Q: The target is S-adenosylmethionine decarboxylase from a viral metagenome, possibly a single domain of it: MSVGKHIILDLYDVNNEILQSINTSTLYIFNDFIDHILKTANIHLLSKNIHFFDFNHENKKIDGAFTALYLLSESHLSIHTWPEKRYIAIDIFTCGNCNVEYIAQRFIDYFEPKNKKLTLLERGKYPK

The starting nanobody, numbered sequentially along its chain, is: EVQLVESGGGLVQAGGSLRLSCVASGIDISDDVLAWYRQPPGNERDWVATITDDGTFYADSVKGRFTVSRDNAKNTLYLQMNSLEPEDTATYYCWDFLYDIWGQGTLVTVSS

Co-folded model of the target and the binder:
């Protein structure tokens, strides 16, 4: 059996009003969203960190540019955003019994992309 | 028990200063993202300041007057508030990103 499932999720043409609403002043709203979907999927969160990029030295700041990592019991969730490209890259690696597809769908519903690419990989399968 | 407890609020004259504390228990705030919010009477909760490993961030209305800091050894978040104005009157809350918890708040009243 595989050790886990890994979804690589690319979201294109996301709703930038939603993406740009994620900044240091509103972080708790997004944080509640993530914590809720992990709890609903019965995934144990061990730790998390987030870093916001500030491009506003010459008033060219764009909100919603961040990188976040979530340490899960046997896995991880990562999120990297490019609001200037309306693009979000998401990695969801969980145990084989975990519903990674649910988590991916929750991100799709949240960010409202007009197009997406979802690649599902099995991990920990012995190579031939 | 996991909790955040704010203290240091009170009545202060305009132009005065206060230092708020937020003591965490049952959790470790080292390397966390921590924030202060405030709720003016009859209004929505507004963001005040955030501290991360990479720096500090402030709402425009408090920039230059307020300073957020933390002491990991005491597991405590601080908000130094200088040059207080009547519009700074609010209940001040601390928030923890890693554990997604709020304190119960401390009231600051700035009189003219």
């Amino acid at each position: 059996m595989s050790v886990g499932k890994h979804i690589i999720l690319d979201l294109y043409d996301v709703n930038n009003e939603i993406l740009q609403s994620i900044n240091t002043s509103t972080l708790y709203i997004f944080n509640d969203f993530i914590d809720h979907i992990l709890k609903t999927a019965n995934i144990h969160l061990l730790s998390k960190n987030i870093h916001f990029f500030d491009f506003n030295h010459e008033n060219k700041k764009i909100d919603g540019a961040f990188t976040a990592l979530y340490l899960l019991s046997e896995s991880h969730l990562s999120i990297h955003t490019w609001p200037e490209k309306r693009y979000i890259a998401i990695d969801i690696f969980t145990c084989g019994n975990c519903n990674v597809e649910y988590i991916a769908q929750r991100f799709i519903d949240y960010f409202e992309p007009k197009n997406k690419k979802l690649t599902l990989l099995e991990r920990g399968k012995y190579p031939k | 028990e996991v909790q955040l407890v704010e203290s240091g609020g009170g009545l202060v004259q305009a132009g005065g200063s206060l230092r708020l504390s937020c003591v965490a228990s049952g959790i470790d705030i080292s390397d966390d993202v921590l924030a202060w919010y405030r709720q003016p009477p009859g209004n929505e909760r507004d963001w005040v300041a955030t501290i991360t490993d990479d720096g500090t961030f402030y709402a425009d209305s408090v920039k230059g007057r307020f300073t957020v800091s933390r002491d990991n050894a005491k597991n405590t978040l601080y908000l130094q508030m200088n040059s207080l104005e009547p519009e700074d009157t609010a209940t001040y809350y601390c928030w923890d990103f890693l554990y997604d918890i709020w304190g119960q708040g401390t009231l600051v009243t700035v009189s003219s």

A: All structures and binding outcomes here are computed, and none is measured.

Q: Are the nanobody swaps Asp53→Ser, Asp54→Ile, Leu98→Val and Asp100→Phe together expected to enhance or reduce affinity?

A: They are expected to reduce it. In the parent sequence, CDR2's Asp53 has no steady contact, while Asp54 hydrogen-bonds to the target's His51. In CDR3, Leu98 rests against the target's Ser47 and Lys48, and Asp100 lies near its similarly charged Asp32 and Asp35. The variant has no reliable pose, so no single swap can be blamed.

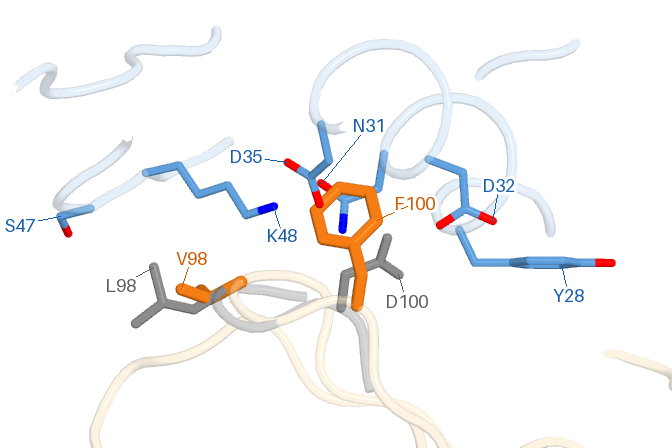
Asp100→Phe and Leu98→Val on the parent's pose near target Asp32, Asp35, Ser47 and Lys48, with old side chains gray, new ones orange and target residues blue. Throughout, dashed lines are the polar contacts of just the one model drawn; some don't hold up in repeat predictions, and the text doesn't count them.

Q: Would Phe57→Pro with Asp100→Leu leave binding unaffected?

A: No, predicted binding drops, and the pose is uncertain. Phe57 in CDR2 lies against the target's Thr24, and proline may sacrifice that contact or strain the backbone. Leucine removes a negative charge but cannot hydrogen-bond with the polar side chains nearby.

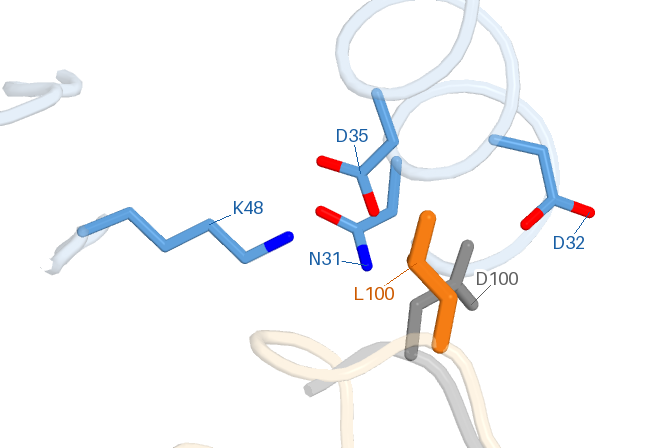
Asp100→Leu on the parent's pose near target Asn31, Asp32 and Asp35.

Q: Rate Phe97→Gly with Leu98→Ile: helps, hurts or neutral?

A: It hurts predicted binding, leaving no dependable pose. Phe97 in CDR3 nestles among the target's Leu27, Asn31, Lys48, Asn49 and Ile50. Glycine would empty that space, which probably matters more than reshaping the neighboring leucine.

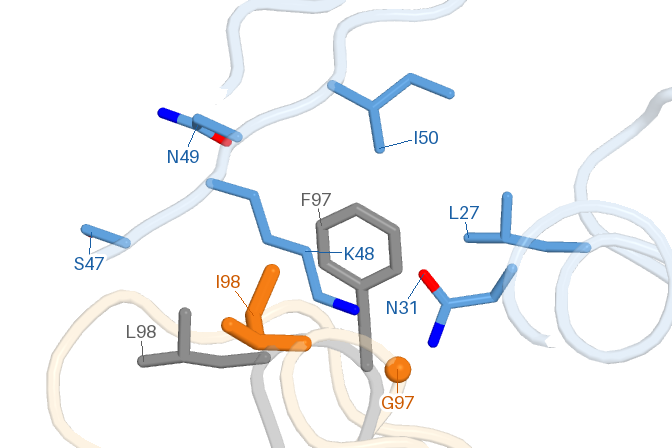
Phe97→Gly and Leu98→Ile on the parent's pose near target Leu27, Lys48 and Ile50.

Q: Do Val33→Ile, Asp54→Pro, Phe97→Asn and Asp100→Tyr make a stronger or weaker binder?

A: A weaker one, as modelled, with an unresolved pose. Val33 in CDR1 only grazes the target's Leu27 and Ile50. Proline cannot reproduce Asp54's side-chain bond, and small, polar asparagine seems a poor substitute for Phe97's ring, though the effects cannot be separated.

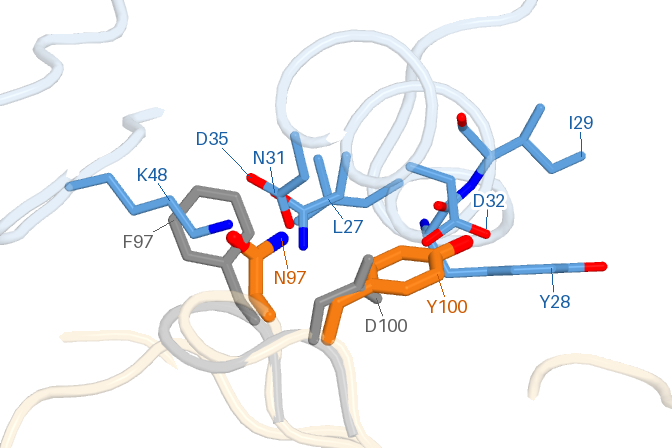
Phe97→Asn and Asp100→Tyr on the parent's pose near target Leu27, Asn31 and Asp35.

Q: Should Thr52→Ser with Tyr99→Asn raise or lower affinity?

A: It is expected to lower it, and the variant cannot be placed reliably. Neither Thr52 in CDR2 nor Tyr99 in CDR3 steadily touches the target, so contacts do not explain this.

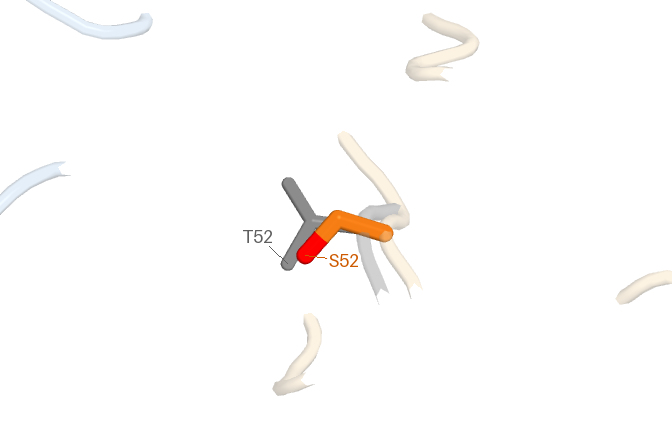
Thr52→Ser on the parent's pose, with no target residue close enough to draw.

Q: Would binding stay the same with Asp54→Thr and Leu98→Asn?

A: No, predicted binding rises, and this becomes the parent sequence. Where leucine only packed, Asn98 hydrogen-bonds to the target's Lys48 backbone and to its Asn49, suggesting that this strand welcomes a polar partner. Thr54 merely brushes the target's His51, but the binder's Asp53 takes over that bond. The binder's Asp100 gains a bond to target Asn31, while its Tyr37 and Phe97 lose bonds to target Ser25 and Asn31, respectively.

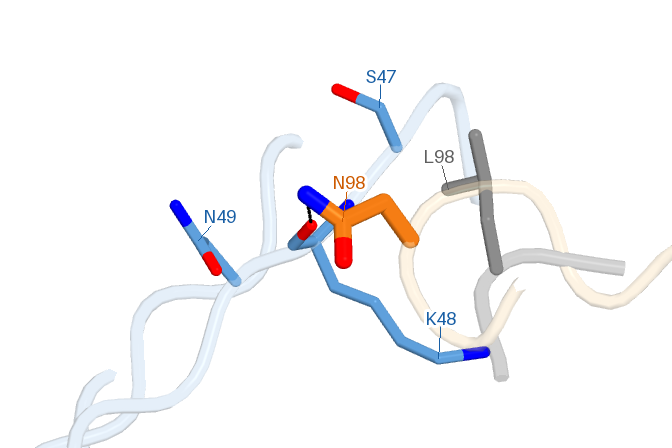
Leu98→Asn beside target Ser47, Lys48 and Asn49.

Q: Does Asp53→Thr with Phe97→Tyr help, hurt or do neither?

A: It hurts predicted binding badly, with no trustworthy pose. Asp53's new bond to the target's His51 is at stake, and tyrosine adds a hydroxyl that may not fit where Phe97 meets the target's Leu27 and Ile50.

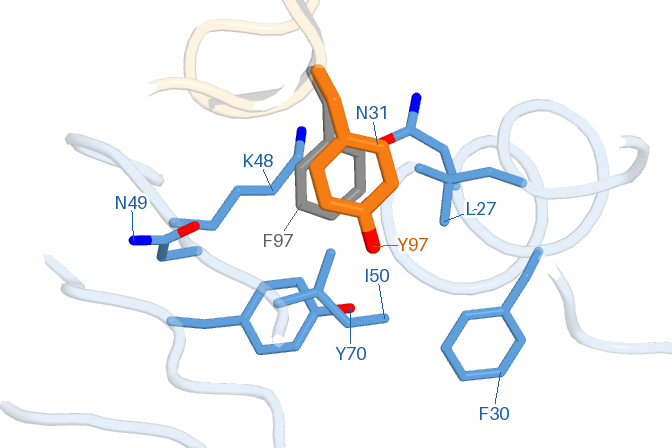
Phe97→Tyr on the parent's pose near target Leu27, Ile50 and Tyr70.

Q: Is the variant with Asp31→Ser and Phe57→Thr stronger or weaker than its parent?

A: Stronger, by prediction, and both swaps carry forward. Position 31 in CDR1 only skims the target's Asn49, before and after. Thr57 replaces ring packing with a hydrogen bond to the target's Thr24, a plausible source of the gain.

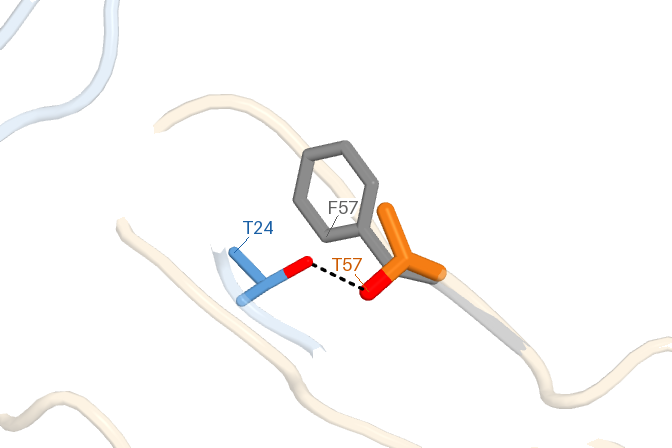
Phe57→Thr beside target Thr24.

Q: Is Thr50→Ser with Asn98→Thr likely to enhance or reduce affinity?

A: The prediction is a reduction. In CDR2, Ser50 still touches the target's Thr24 but loses Thr50's bond to its backbone. Thr98 loses Asn98's bonds to the target's Lys48 and Asn49, so polarity alone seems insufficient without the amide's reach.

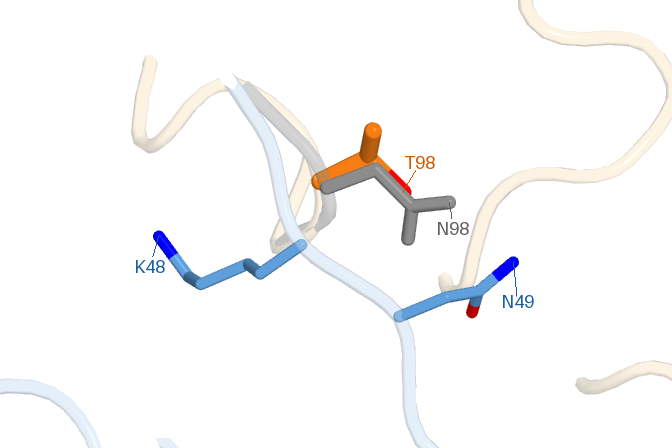
Asn98→Thr beside target Lys48 and Asn49.

Q: Is it true that Thr57→Phe with Asp100→Asn makes no difference?

A: No, predicted binding drops sharply. Phe57 gives up the bond to the target's Thr24. Asn100 keeps aspartate's bond to the target's Asn31 and sheds its charge, yet the binder's Asp53 and Asn98 lose bonds to target His51 and Asn49. Any benefit from removing the charge appears outweighed.

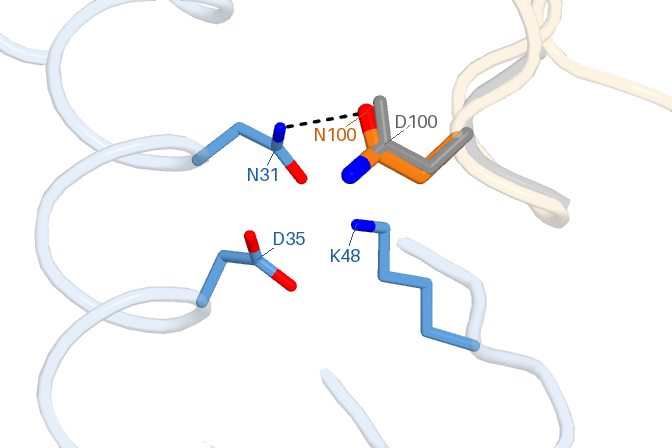
Asp100→Asn near target Asn31, Asp35 and Lys48.

Q: How does Val33→Ile with Tyr58→Leu rate?

A: It hurts, in the prediction. The larger Ile33 settles against the target's Leu27 and Ile50, which valine hardly reaches, but the binder's Asp53 loses its bond to target His51. Position 58 in CDR2 has no steady contact either way, so any effect there is probably indirect.

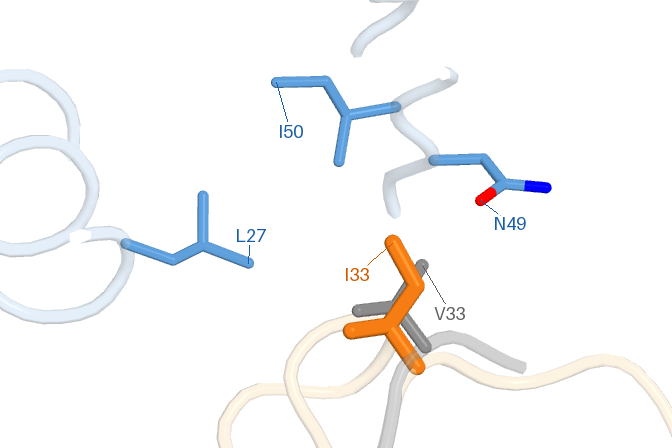
Val33→Ile near target Leu27, Asn49 and Ile50.

Q: Do Ser31→Gly, Leu34→Asn, Tyr99→Ala and Asp100→Asn give a stronger binder or a weaker one?

A: A stronger one is predicted, and it becomes the parent sequence. Asn100 now hydrogen-bonds to the target's Asn31, Asp32 and Asp35, as a neutral amide can donate bonds to acids that repel aspartate. Gly31 and Asn34 in CDR1 make no steady contact, and Ala99 gives up tyrosine's contact with the target's Ser47. The binder's Tyr37 and Phe97 regain their bonds to target Ser25 and Asn31, while Asn98 loses part of its network. Asn100 looks important, but it also appears in an earlier, weaker variant, so its companions probably matter.

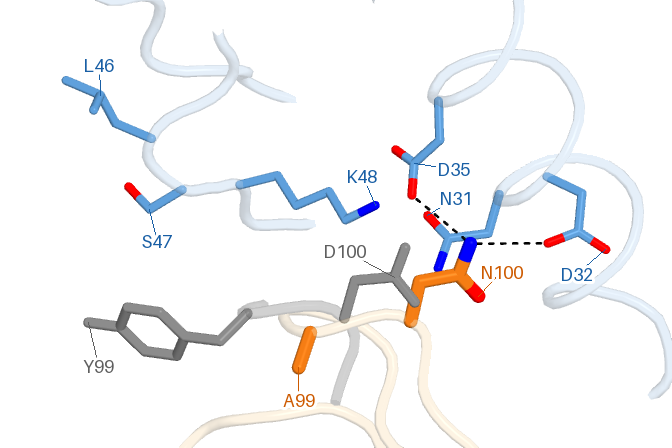
Asp100→Asn and Tyr99→Ala near target Asn31, Asp32, Asp35 and Ser47.

Q: Which way is affinity expected to move with Trp95→Phe and Phe97→Tyr?

A: Far down, with no convincing pose. Trp95 in CDR3 covers Leu27, Tyr28 and Asn31 on the target's helix, and a smaller ring would cover less. Both variants containing Tyr97 fare very poorly, which casts suspicion on its hydroxyl without isolating it.

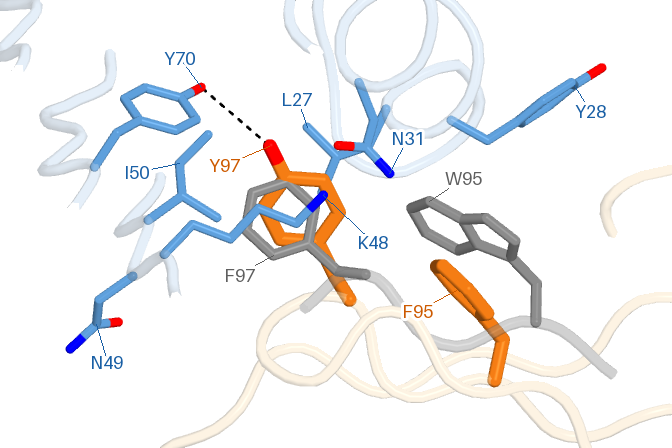
Trp95→Phe and Phe97→Tyr on the parent's pose near target Leu27, Tyr28 and Ile50.

Q: Would Thr57→Phe with Asn100→Asp leave binding as it is?

A: No, computed binding falls steeply, and the pose becomes unreliable. Phenylalanine cannot make Thr57's bond to the target's Thr24, and aspartate returns a negative charge beside the target's Asp32 and Asp35. Both may contribute.

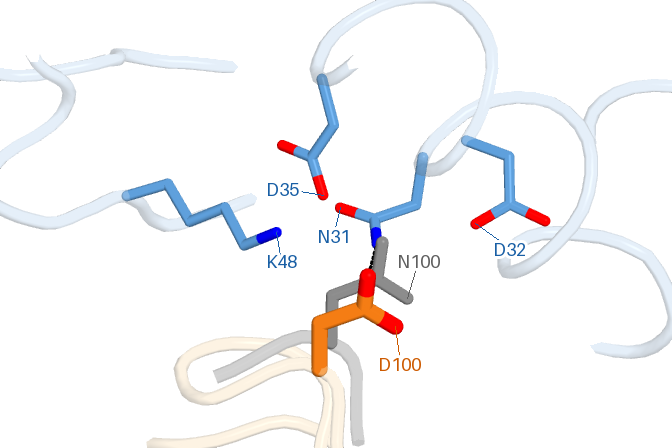
Asn100→Asp on the parent's pose near target Asn31, Asp32 and Asp35.

Q: Is Val33→Ile with Thr52→Asp helpful, harmful or neutral?

A: Helpful to predicted binding, so both are kept. Ile33 touches the target's Leu27 as valine does, position 52 still has no steady contact, and the binder's Thr50 and Thr57 lose their bonds to target Thr24. The contacts do not explain the gain, and Ile33's earlier showing suggests that context matters.

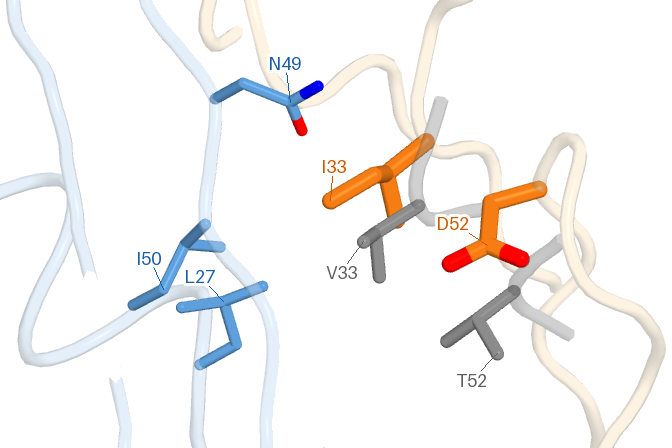
Val33→Ile beside target Leu27, Asn49 and Ile50.

Q: Does Ile33→Met with Thr50→Ser strengthen or weaken the binder?

A: It is predicted to weaken it. Met33 keeps the contact with the target's Leu27, but Ser50, lacking threonine's methyl group, scarcely reaches the target's Thr24. Both variants with Ser50 do worse, hinting that the methyl is useful.

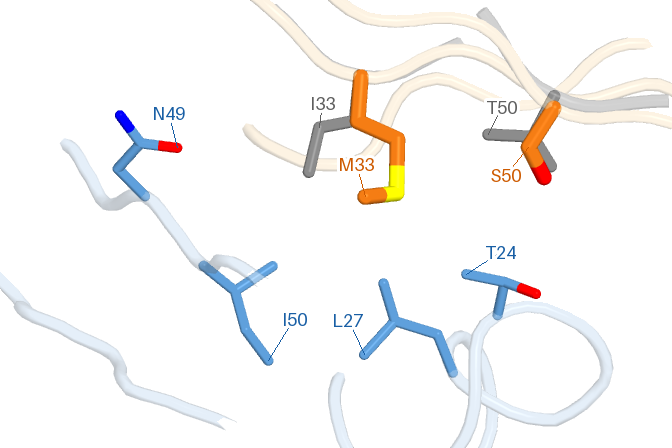
Ile33→Met and Thr50→Ser near target Thr24, Leu27 and Ile50.

Q: Which design is best overall?

A: The variant that adds Val33→Ile and Thr52→Asp has a confidently modelled interface and is predicted to bind far better than the start. Its sequence is: EVQLVESGGGLVQAGGSLRLSCVASGIDISGDINAWYRQPPGNERDWVATIDDTGTTYADSVKGRFTVSRDNAKNTLYLQMNSLEPEDTATYYCWDFNANIWGQGTLVTVSS

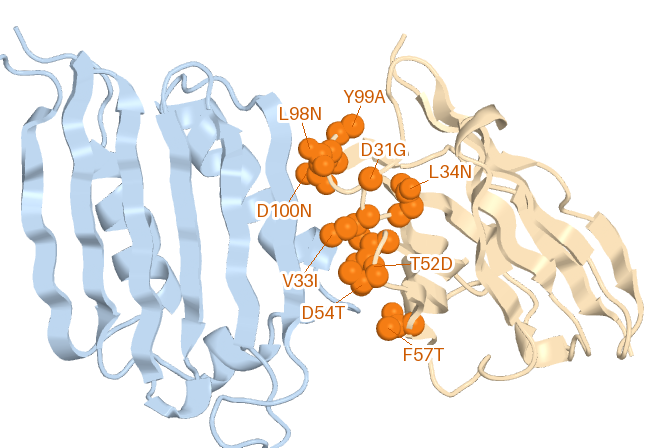
The final complex, with the target pale blue, the binder pale orange and side chains that differ from the start as orange spheres.

Q: What does this target want from a binder?

A: The predictions favor an aromatic core, with the binder's Trp95 and Phe97 against the target's helix around Leu27 and Phe97 also reaching the Lys48–Ile50 strand. Ile33 adds a hydrophobic contact with target Leu27. In the framework, Tyr37 and Trp102 meet target Tyr28, and Trp47 meets target Thr24 and Ser25, though none is varied.

Around that core they favor neutral polar side chains: Asn98 for the target's Lys48 backbone, Asn100 for its Asn31, Asp32 and Asp35, and threonines at binder positions 50 and 57 near its Thr24. They disfavor shrinking the core rings, tyrosine at 97, serine at 50, restoring Phe57, and a negative charge at 100. Since every variant combines swaps, each preference is an inference.